# Reshaping a nanobody against thioredoxin

The thioredoxin surface covered by this nanobody consisted mostly of loops, edged by helices. It included a tryptophan beside a cysteine, a nonpolar patch, exposed stretches of backbone and an acidic rim.

Target sequence: MTDLRDDEDFAALLAAAGDVPVVIDFWAPWCVPCKTMTPLAEALAADFAESTHFVKVDIDAAPELAARFGVRGVPTFLRLENGSETARLTGLTTRTRLAALFEGDAA

Starting nanobody: QVQLQESGGGLVQAGGSLRLSCAASGRTGSLKRIGWFRKAPGKEREFVAAISLYNGRTYYADSVKGRFAFSRDNAKNTVYLQMNSLKPEDTAVYYCVALMVPRMTEYGYEFTDYWGQGTQVTVSS

Predicted structure:
């Protein structure tokens, strides 16, 4: 799992992903709830690796990416399809709801 | 709560310089980013510059790159914006903003922006 650092990393990800959906985990090192969610998100990413890309954004290291997507809190999980947001979950959530985000049924 | 106090605005001739200051007070331990926005009559508020207190990176709008520069005094929770080679189009009220200030909730953190009162910068031709 690799953190996106800037807009250039994001553009490269979109070019590489093509039509494959991307799930983004917006987090921070000081955010204990984020760290609670990380193992769950990484396990789901492995389960859906053939159908989704998973990346992380440290909002302290890459604040312009957080601003680009209007991130108003952490943790936030964002689903992109063809570069457009189709779903997001903000705050601690359940495995079932997060799995729906990876499946593409969260709306 | 975070309170921000701007200073350093004023009237200056084109080509001149000003240095804006922004002092933060209150619950400053959670500050992560400080920025400057400006509002000119008849225009929408626009981003000018920001600094990350996490890693010291600075960000500038294209219209001010090379002319404006951030510095900071960590001990005083104060940032400075040095504005050089000023142009009449830089005339605006400049606002200091504490960006994305986190507040703990039951389910994580929510962000709030805190705005200063603004300081007028007027650049005459």
């Amino acid at each position: 799992m690799t953190d996106l650092r800037d807009d250039e990393d994001f553009a490269a990800l979109l070019a590489a992903a093509g039509d494959v959906p991307v799930v983004i985990d917006f987090w921070a090192p000081w955010c204990v709830p984020c760290k609670t969610m990380t193992p769950l998100a990484e396990a789901l990413a492995a389960d859906f690796a053939e159908s989704t890309h998973f990346v992380k954004v440290d909002i302290d290291a890459a604040p312009e990416l957080a601003a680009r997507f209007g991130v108003r809190g952490v943790p936030t999980f964002l689903r992109l399809e063809n570069g457009s947001e189709t779903a997001r979950l903000t705050g601690l959530t359940t495995r079932t709801r997060l799995a729906a985000l990876f499946e593409g049924d969260a709306a | 709560q975070v309170q921000l106090q701007e200073s350093g605005g004023g009237l200056v001739q084109a080509g001149g310089s000003l240095r804006l200051s922004c002092a933060a007070s209150g619950r400053t331990g959670s500050l992560k980013r400080i920025g400057w926005f400006r509002k000119a009559p008849g225009k929408e508020r626009e981003f000018v510059a920001a600094i990350s207190l996490y890693n010291g990176r600075t960000y500038y709008a294209d219209s001010v790159k090379g002319r404006f520069a951030f510095s900071r005094d960590n001990a005083k929770n104060t940032v400075y914006l040095q504005m050089n080679s000023l142009k009449p189009e830089d005339t605006a009220v400049y606002y200091c903003v504490a960006l994305m200030v986190p507040r703990m909730t039951e389910y994580g953190y929510e962000f709030t922006d805190y705005w200063g009162q603004g300081t007028q910068v007027t650049v005459s031709s």

The structures were computer models, and every effect on binding was predicted from them rather than measured. Each step changed the reference, meaning the best design up to that point. All changes were in the binder, whose binding loops are called CDR1, CDR2 and CDR3.

## Step 1: Phe111→Gly and Asp113→Glu

In CDR3, Phe111 lay against target Ile59 and Val71 through Val74, with a backbone hydrogen bond to Arg72. Binder Asp113 had no steady partner. The predicted effect was strongly negative, and the binder could not be placed reliably. Losing the ring probably mattered most, although the changes were not separated.

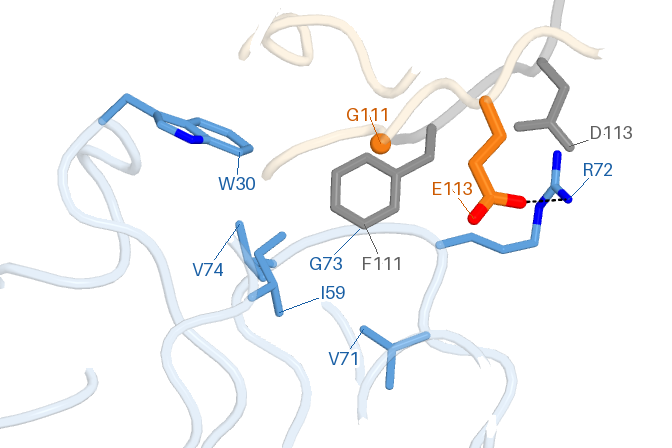
Phe111→Gly and Asp113→Glu near target Ile59 and Val71 through Val74, with old side chains gray, new ones orange and target residues blue. These views use one predicted model apiece and draw its polar contacts as dashes; the text follows the consensus of the predictions, so the two can differ.

## Step 2: Arg33→Phe

Arg33 in CDR1 hydrogen-bonded to the target's Ile59 backbone, formed a salt bridge with Asp60 and touched Pro63. Replacing it had a positive predicted effect and gave a new reference. Phe33 kept only the Pro63 contact, while binder Asp113 gained a salt bridge to target Arg72, which may have offset the lost bonds.

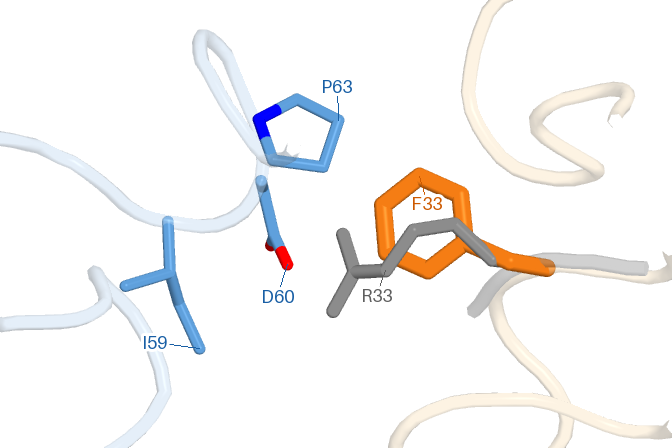
Arg33→Phe beside target Ile59, Asp60 and Pro63.

## Step 3: Tyr109→Thr and Phe111→Asp

Tyr109 in CDR3 rested on target Trp30, Cys31 and Val74, pairing backbones with Val74, while binder Phe111 covered the neighbouring patch. The predicted effect was sharply negative. No dependable pose emerged, suggesting that small polar groups could not replace two rings on this largely nonpolar surface.

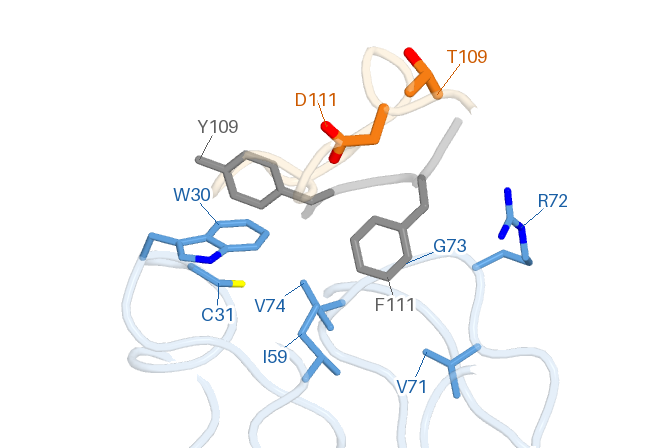
Tyr109→Thr and Phe111→Asp, overlaid on the earlier pose, near target Trp30, Ile59 and Val74.

## Step 4: Lys32→Ile and Arg57→Ile

Lys32 in CDR1 leaned on target Trp30, and Arg57 in CDR2 grazed target Ala61. Together the changes had a large negative predicted effect, leaving the pose uncertain. Branched isoleucine may have fitted the tryptophan less well than flexible lysine, but either change could have been responsible.

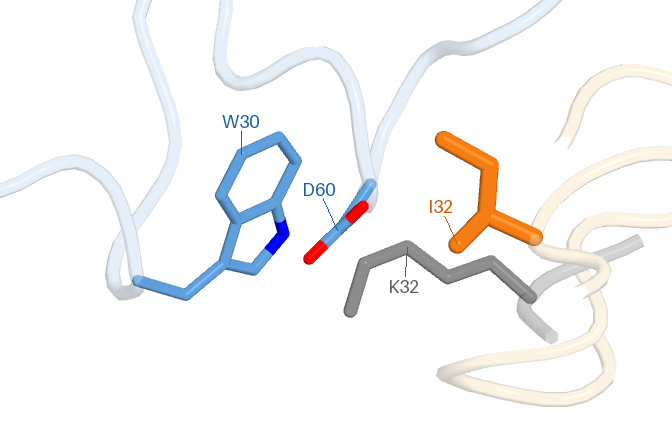
Lys32→Ile with target Trp30 and Asp60.

## Step 5: Tyr54→Leu and Tyr109→Asn

Tyr54 in CDR2 contacted target Asp60, and binder Tyr109 met target Trp30, Cys31 and Val74. The prediction was strongly negative, with no trustworthy placement. Asparagine plausibly lacked the broad face needed at position 109, though losing Tyr54 may have contributed.

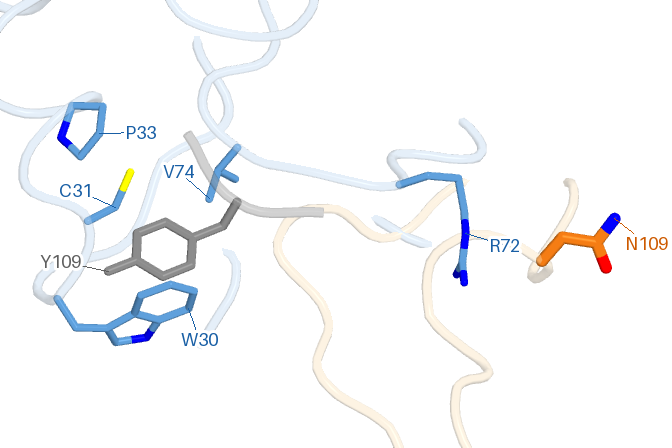
Tyr109→Asn, overlaid on the earlier pose, near target Trp30, Cys31 and Val74.

## Step 6: Phe33→Ile and Tyr109→Leu

Binder Phe33 sat against target Pro63, and Tyr109 against the surface around target Trp30. A large negative effect was predicted, and the pose was unresolved. Both replacements were hydrophobic, so ring shape or size apparently mattered in at least one position.

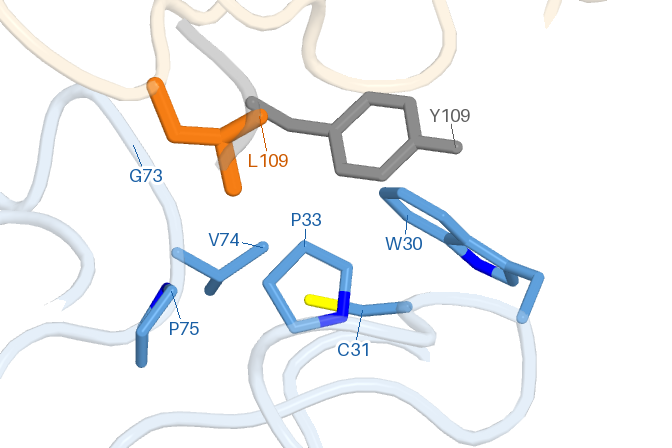
Tyr109→Leu, overlaid on the earlier pose, near target Trp30, Cys31 and Val74.

## Step 7: Lys32→Arg and Glu106→Pro

Binder Lys32 touched target Trp30, while Glu106 in CDR3 brushed target Leu92. The predicted effect was positive, and both changes entered the reference. Arg32 stayed on the tryptophan and added a salt bridge to target Asp60, whereas Pro106 remained peripheral. The bridge offered one explanation, but proline might also have stiffened CDR3.

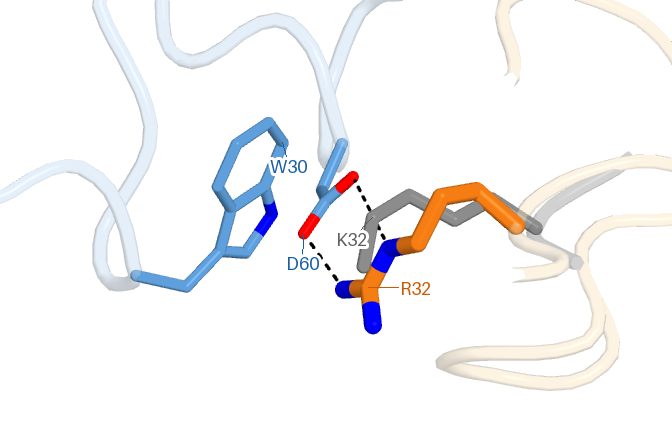
Lys32→Arg with target Trp30 and Asp60.

## Step 8: Phe33→Arg and Met100→Val

Binder Phe33 now contacted target Asp60 and Pro63, and Met100 in CDR3 lay on target Ile59. This pair, positive in its predicted effect, became the reference.

The binder shifted. Arg33 hydrogen-bonded to the target backbone at Ile59 and Asp60, Val100 had no steady contact, and framework residues Phe37 and Phe47 reached target Pro63. Binder Arg32 and Tyr54 let go of target Asp60, and Arg57 lost a bond to target Ala61. Since removing Arg33 had helped earlier, its value probably depended on the pose and on position 100.

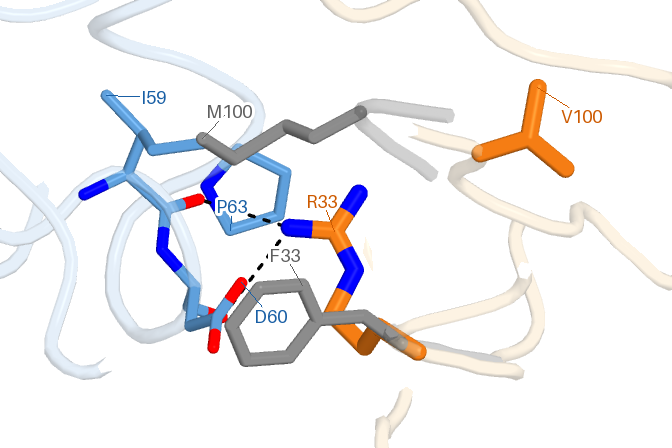
Phe33→Arg and Met100→Val near target Ile59, Asp60 and Pro63, with the old binder overlaid on the new pose.

## Step 9: Pro102→Thr and Asp113→Asn

Neither CDR3 residue had a persistent target contact by this point. The predicted effect was positive, so both changes were carried forward. The replacements made no steady contacts either, and binder Tyr109 lost one with target Val32. The contacts did not explain the gain.

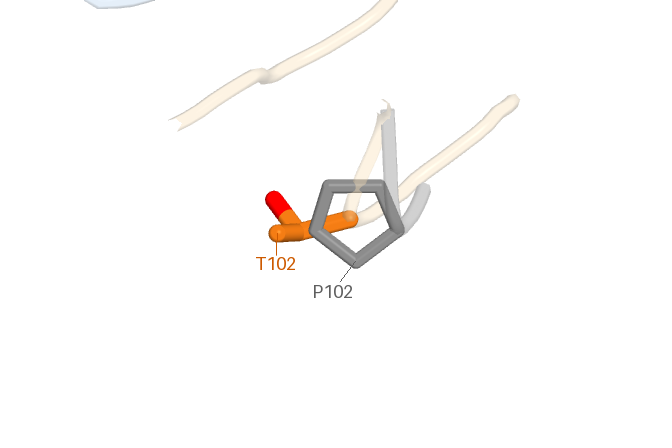
Pro102→Thr, with no target residue near enough to draw.

## Step 10: Ala50→Leu and Asn55→Met

In CDR2, Ala50 and Asn55 just reached target Asp60 and Pro29, respectively. The predicted effect was negative, and the reference stood. Leu50 met target Pro63 and Met55 found no steady partner. Binder Phe111 traded target Trp30 for Val74, and new bonds formed to Asp60, leaving no clear cause for the decline.

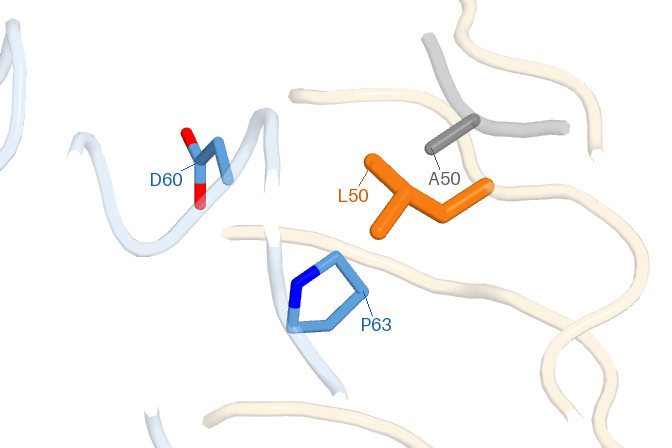
Ala50→Leu beside target Asp60 and Pro63.

## Step 11: Arg57→Ile and Tyr107→Trp

Binder Arg57 had no stable contact, while Tyr107 in CDR3 lay against target Leu92 and paired with its backbone. The predicted effect was about neutral, so the reference was kept. Trp107 preserved both interactions, and Ile57 stayed disengaged. That tolerance pointed toward Lys32→Ile as the problem in step 4, although the pose had since moved.

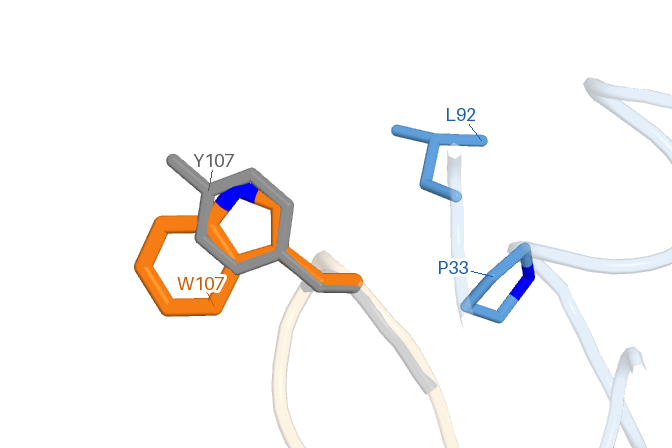
Tyr107→Trp with target Pro33 and Leu92.

## Step 12: Leu99→Lys and Tyr109→Trp

Both CDR3 residues touched target Trp30, and Tyr109 also met target Cys31, Pro33 and the Val74 backbone. The predicted effect was strongly negative. Trp109 added target Val32, and Lys99 bonded to target Asp60 and the Ile59 backbone, while binder Arg33 lost its Ile59 bond. Lysine may have competed with arginine, or the larger ring may have fitted poorly.

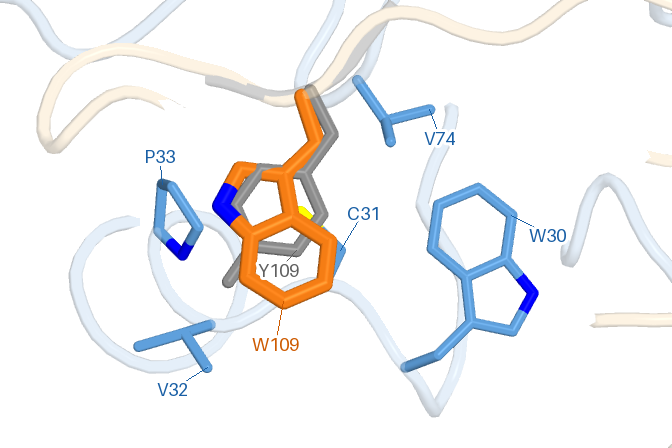
Tyr109→Trp near target Trp30 through Pro33 and Val74.

## Step 13: Tyr107→Phe and Phe111→Tyr

Binder Tyr107 held target Leu92, and Phe111 covered target Trp30, Ile59 and Val71 through Gly73. The prediction was essentially neutral, and neither change was retained. Both rings kept their contacts, with Tyr111 adding a hydrogen bond to the target's Val71 backbone. The hydroxyl groups seemed to matter little.

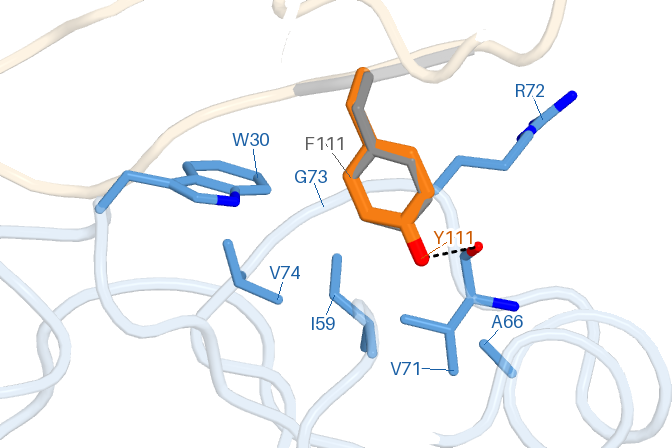
Phe111→Tyr among target Trp30, Ile59, Val71 and Arg72.

## Step 14: Ser52→Tyr

Ser52 in CDR2 only skimmed target Asp60. This single change had a large negative predicted effect. Tyr52 gained contacts with target Asp60 and Ala61, but binder Arg33 lost its bond to target Ile59, and Phe47 lost its hold on target Pro63 and Glu64. Binder Glu44 also approached the similarly charged target Asp7. The bulky ring probably pushed the interface out of alignment.

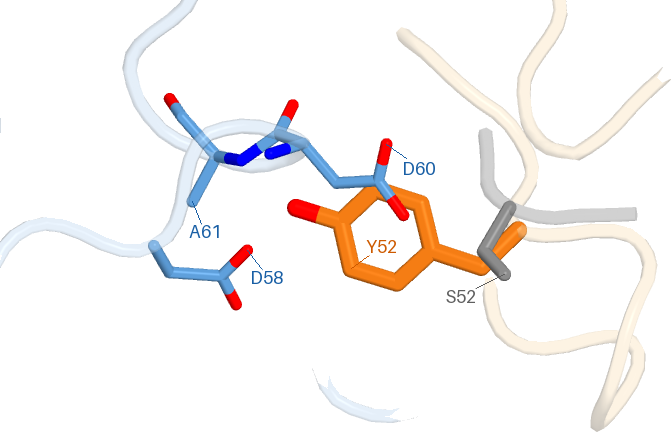
Ser52→Tyr beside target Asp58, Asp60 and Ala61.

## Step 15: Ser52→Phe and Tyr107→Arg

Binder Ser52 bordered target Asp60, and Tyr107 rested on target Leu92. The predicted effect came out negative. Arg107 bonded to the Leu92 backbone but lost the packing. Phe52 met target Asp60 and Ala61, which binder Tyr59 no longer touched, and Arg33 again lost its Ile59 bond. Crowding at position 52 was a plausible contributor.

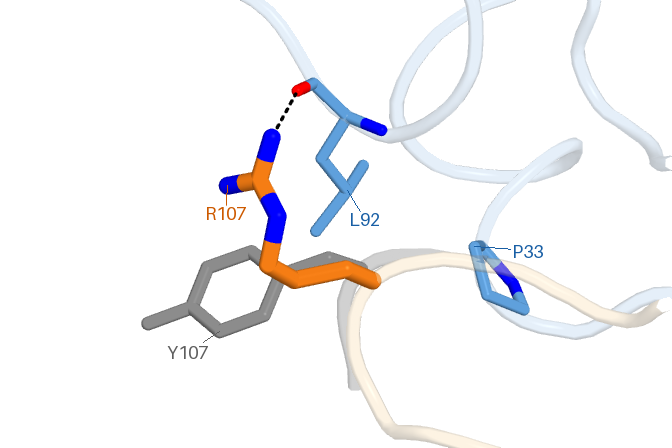
Tyr107→Arg with target Pro33 and Leu92.

## Step 16: Ser52→Leu and Thr105→Lys

Binder Ser52 and Thr105 made glancing contacts with target Asp60 and Pro33, respectively. The pair's predicted effect was heavily negative. Lys105 remained marginal, while Leu52 settled against Asp60 at the expense of packing by binder Arg33 and Tyr59. Bulk at position 52 again seemed the likelier cause.

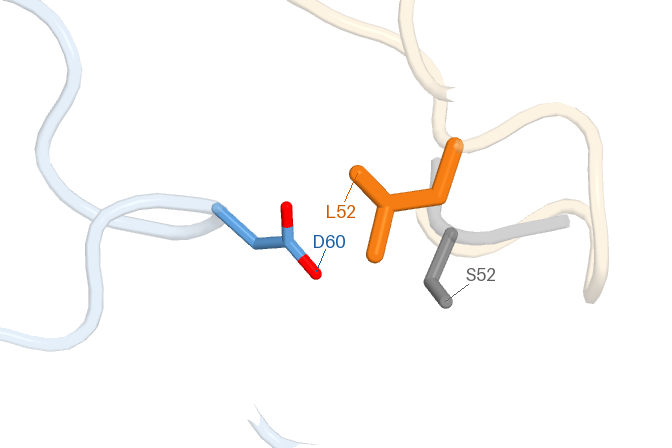
Ser52→Leu beside target Asp60.

## Step 17: Arg33→Lys and Leu99→Phe

Binder Arg33 bonded to the target backbone at Ile59 and Asp60 and touched Pro63, while Leu99 lay on target Trp30. The predicted effect was strongly negative. Lys33 kept those bonds and gained an Asp60 salt bridge, but lost Pro63. Phe99 reached target Ile59 as binder Phe111 left Trp30, hinting that the rings competed for space.

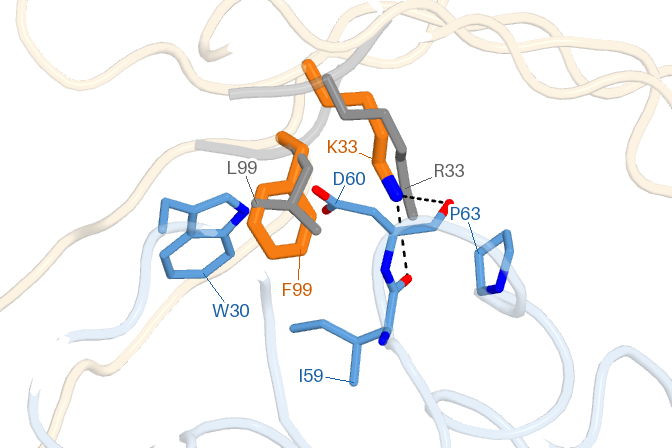
Arg33→Lys and Leu99→Phe near target Trp30, Ile59, Asp60 and Pro63.

## Step 18: Asn55→Asp and Met104→Glu

Binder Asn55 grazed target Pro29, and Met104 in CDR3 had no lasting contact. With a roughly neutral predicted effect, the reference stayed. Both new charges remained peripheral, which probably made them tolerable. Binder Phe111 lost target Trp30 here too, so that loss alone was unlikely to explain earlier declines.

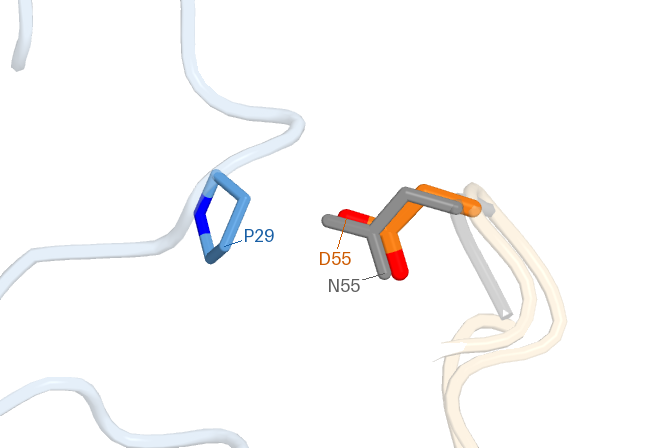
Asn55→Asp beside target Pro29.

## Step 19: Tyr59→Ser and Leu99→Phe

Tyr59 in CDR2 covered target Asp60 and Ala61, and binder Leu99 touched target Trp30. The predicted effect was large and negative. Ser59 scarcely reached Ala61, Phe99 added target Ile59, and the framework lost some contact with target Pro63 and Glu64. Lost packing or crowding at position 99 may have outweighed new bonds from binder Arg33 and Ser52 to Asp60.

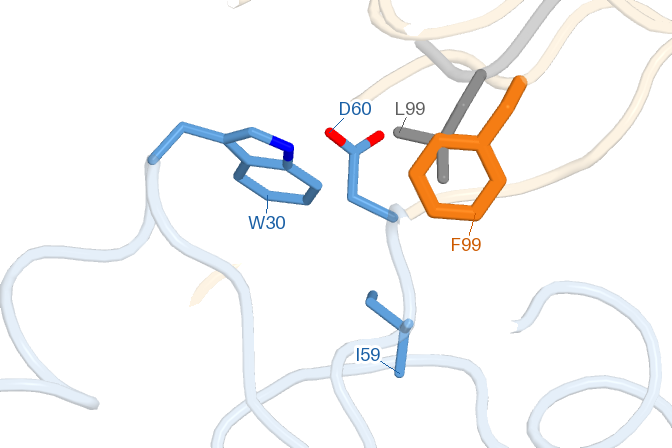
Leu99→Phe with target Trp30, Ile59 and Asp60.

## The resulting design

The best design came from step 9 and was predicted to be far better than the start. It carried Lys32→Arg, Met100→Val, Pro102→Thr, Glu106→Pro and Asp113→Asn, and its interface was modelled with confidence.

Final sequence: QVQLQESGGGLVQAGGSLRLSCAASGRTGSLRRIGWFRKAPGKEREFVAAISLYNGRTYYADSVKGRFAFSRDNAKNTVYLQMNSLKPEDTAVYYCVALVVTRMTPYGYEFTNYWGQGTQVTVSS

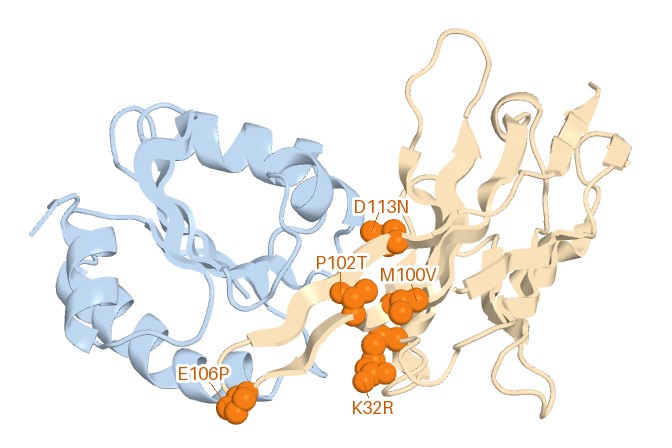
The final complex, with the target pale blue, the binder pale orange and side chains that differ from the start as orange spheres.

## What this target wants from a binder

The predictions favored aromatic rings in CDR3: Tyr109 against target Trp30 and Cys31, and phenylalanine or tyrosine at 111 over target Ile59 and Val71. Position 107 accepted tyrosine, phenylalanine or tryptophan beside target Leu92. All three positions also paired with the target's backbone.

Around that core, they favored binder Arg32 and Leu99 on target Trp30 and, in the final pose, Arg33 bonded to the target backbone at Ile59 and Asp60. Binder Tyr59, Phe37 and Phe47 supplied rings along the target's rim from Asp60 to Glu64.

They disfavored bulk in place of binder Ser52. Designs that removed the rings at 109 or 111, or put lysine or phenylalanine at 99, also fared poorly, though always with a second change present. Extra contacts alone did not ensure better predicted binding, especially when established ones were displaced.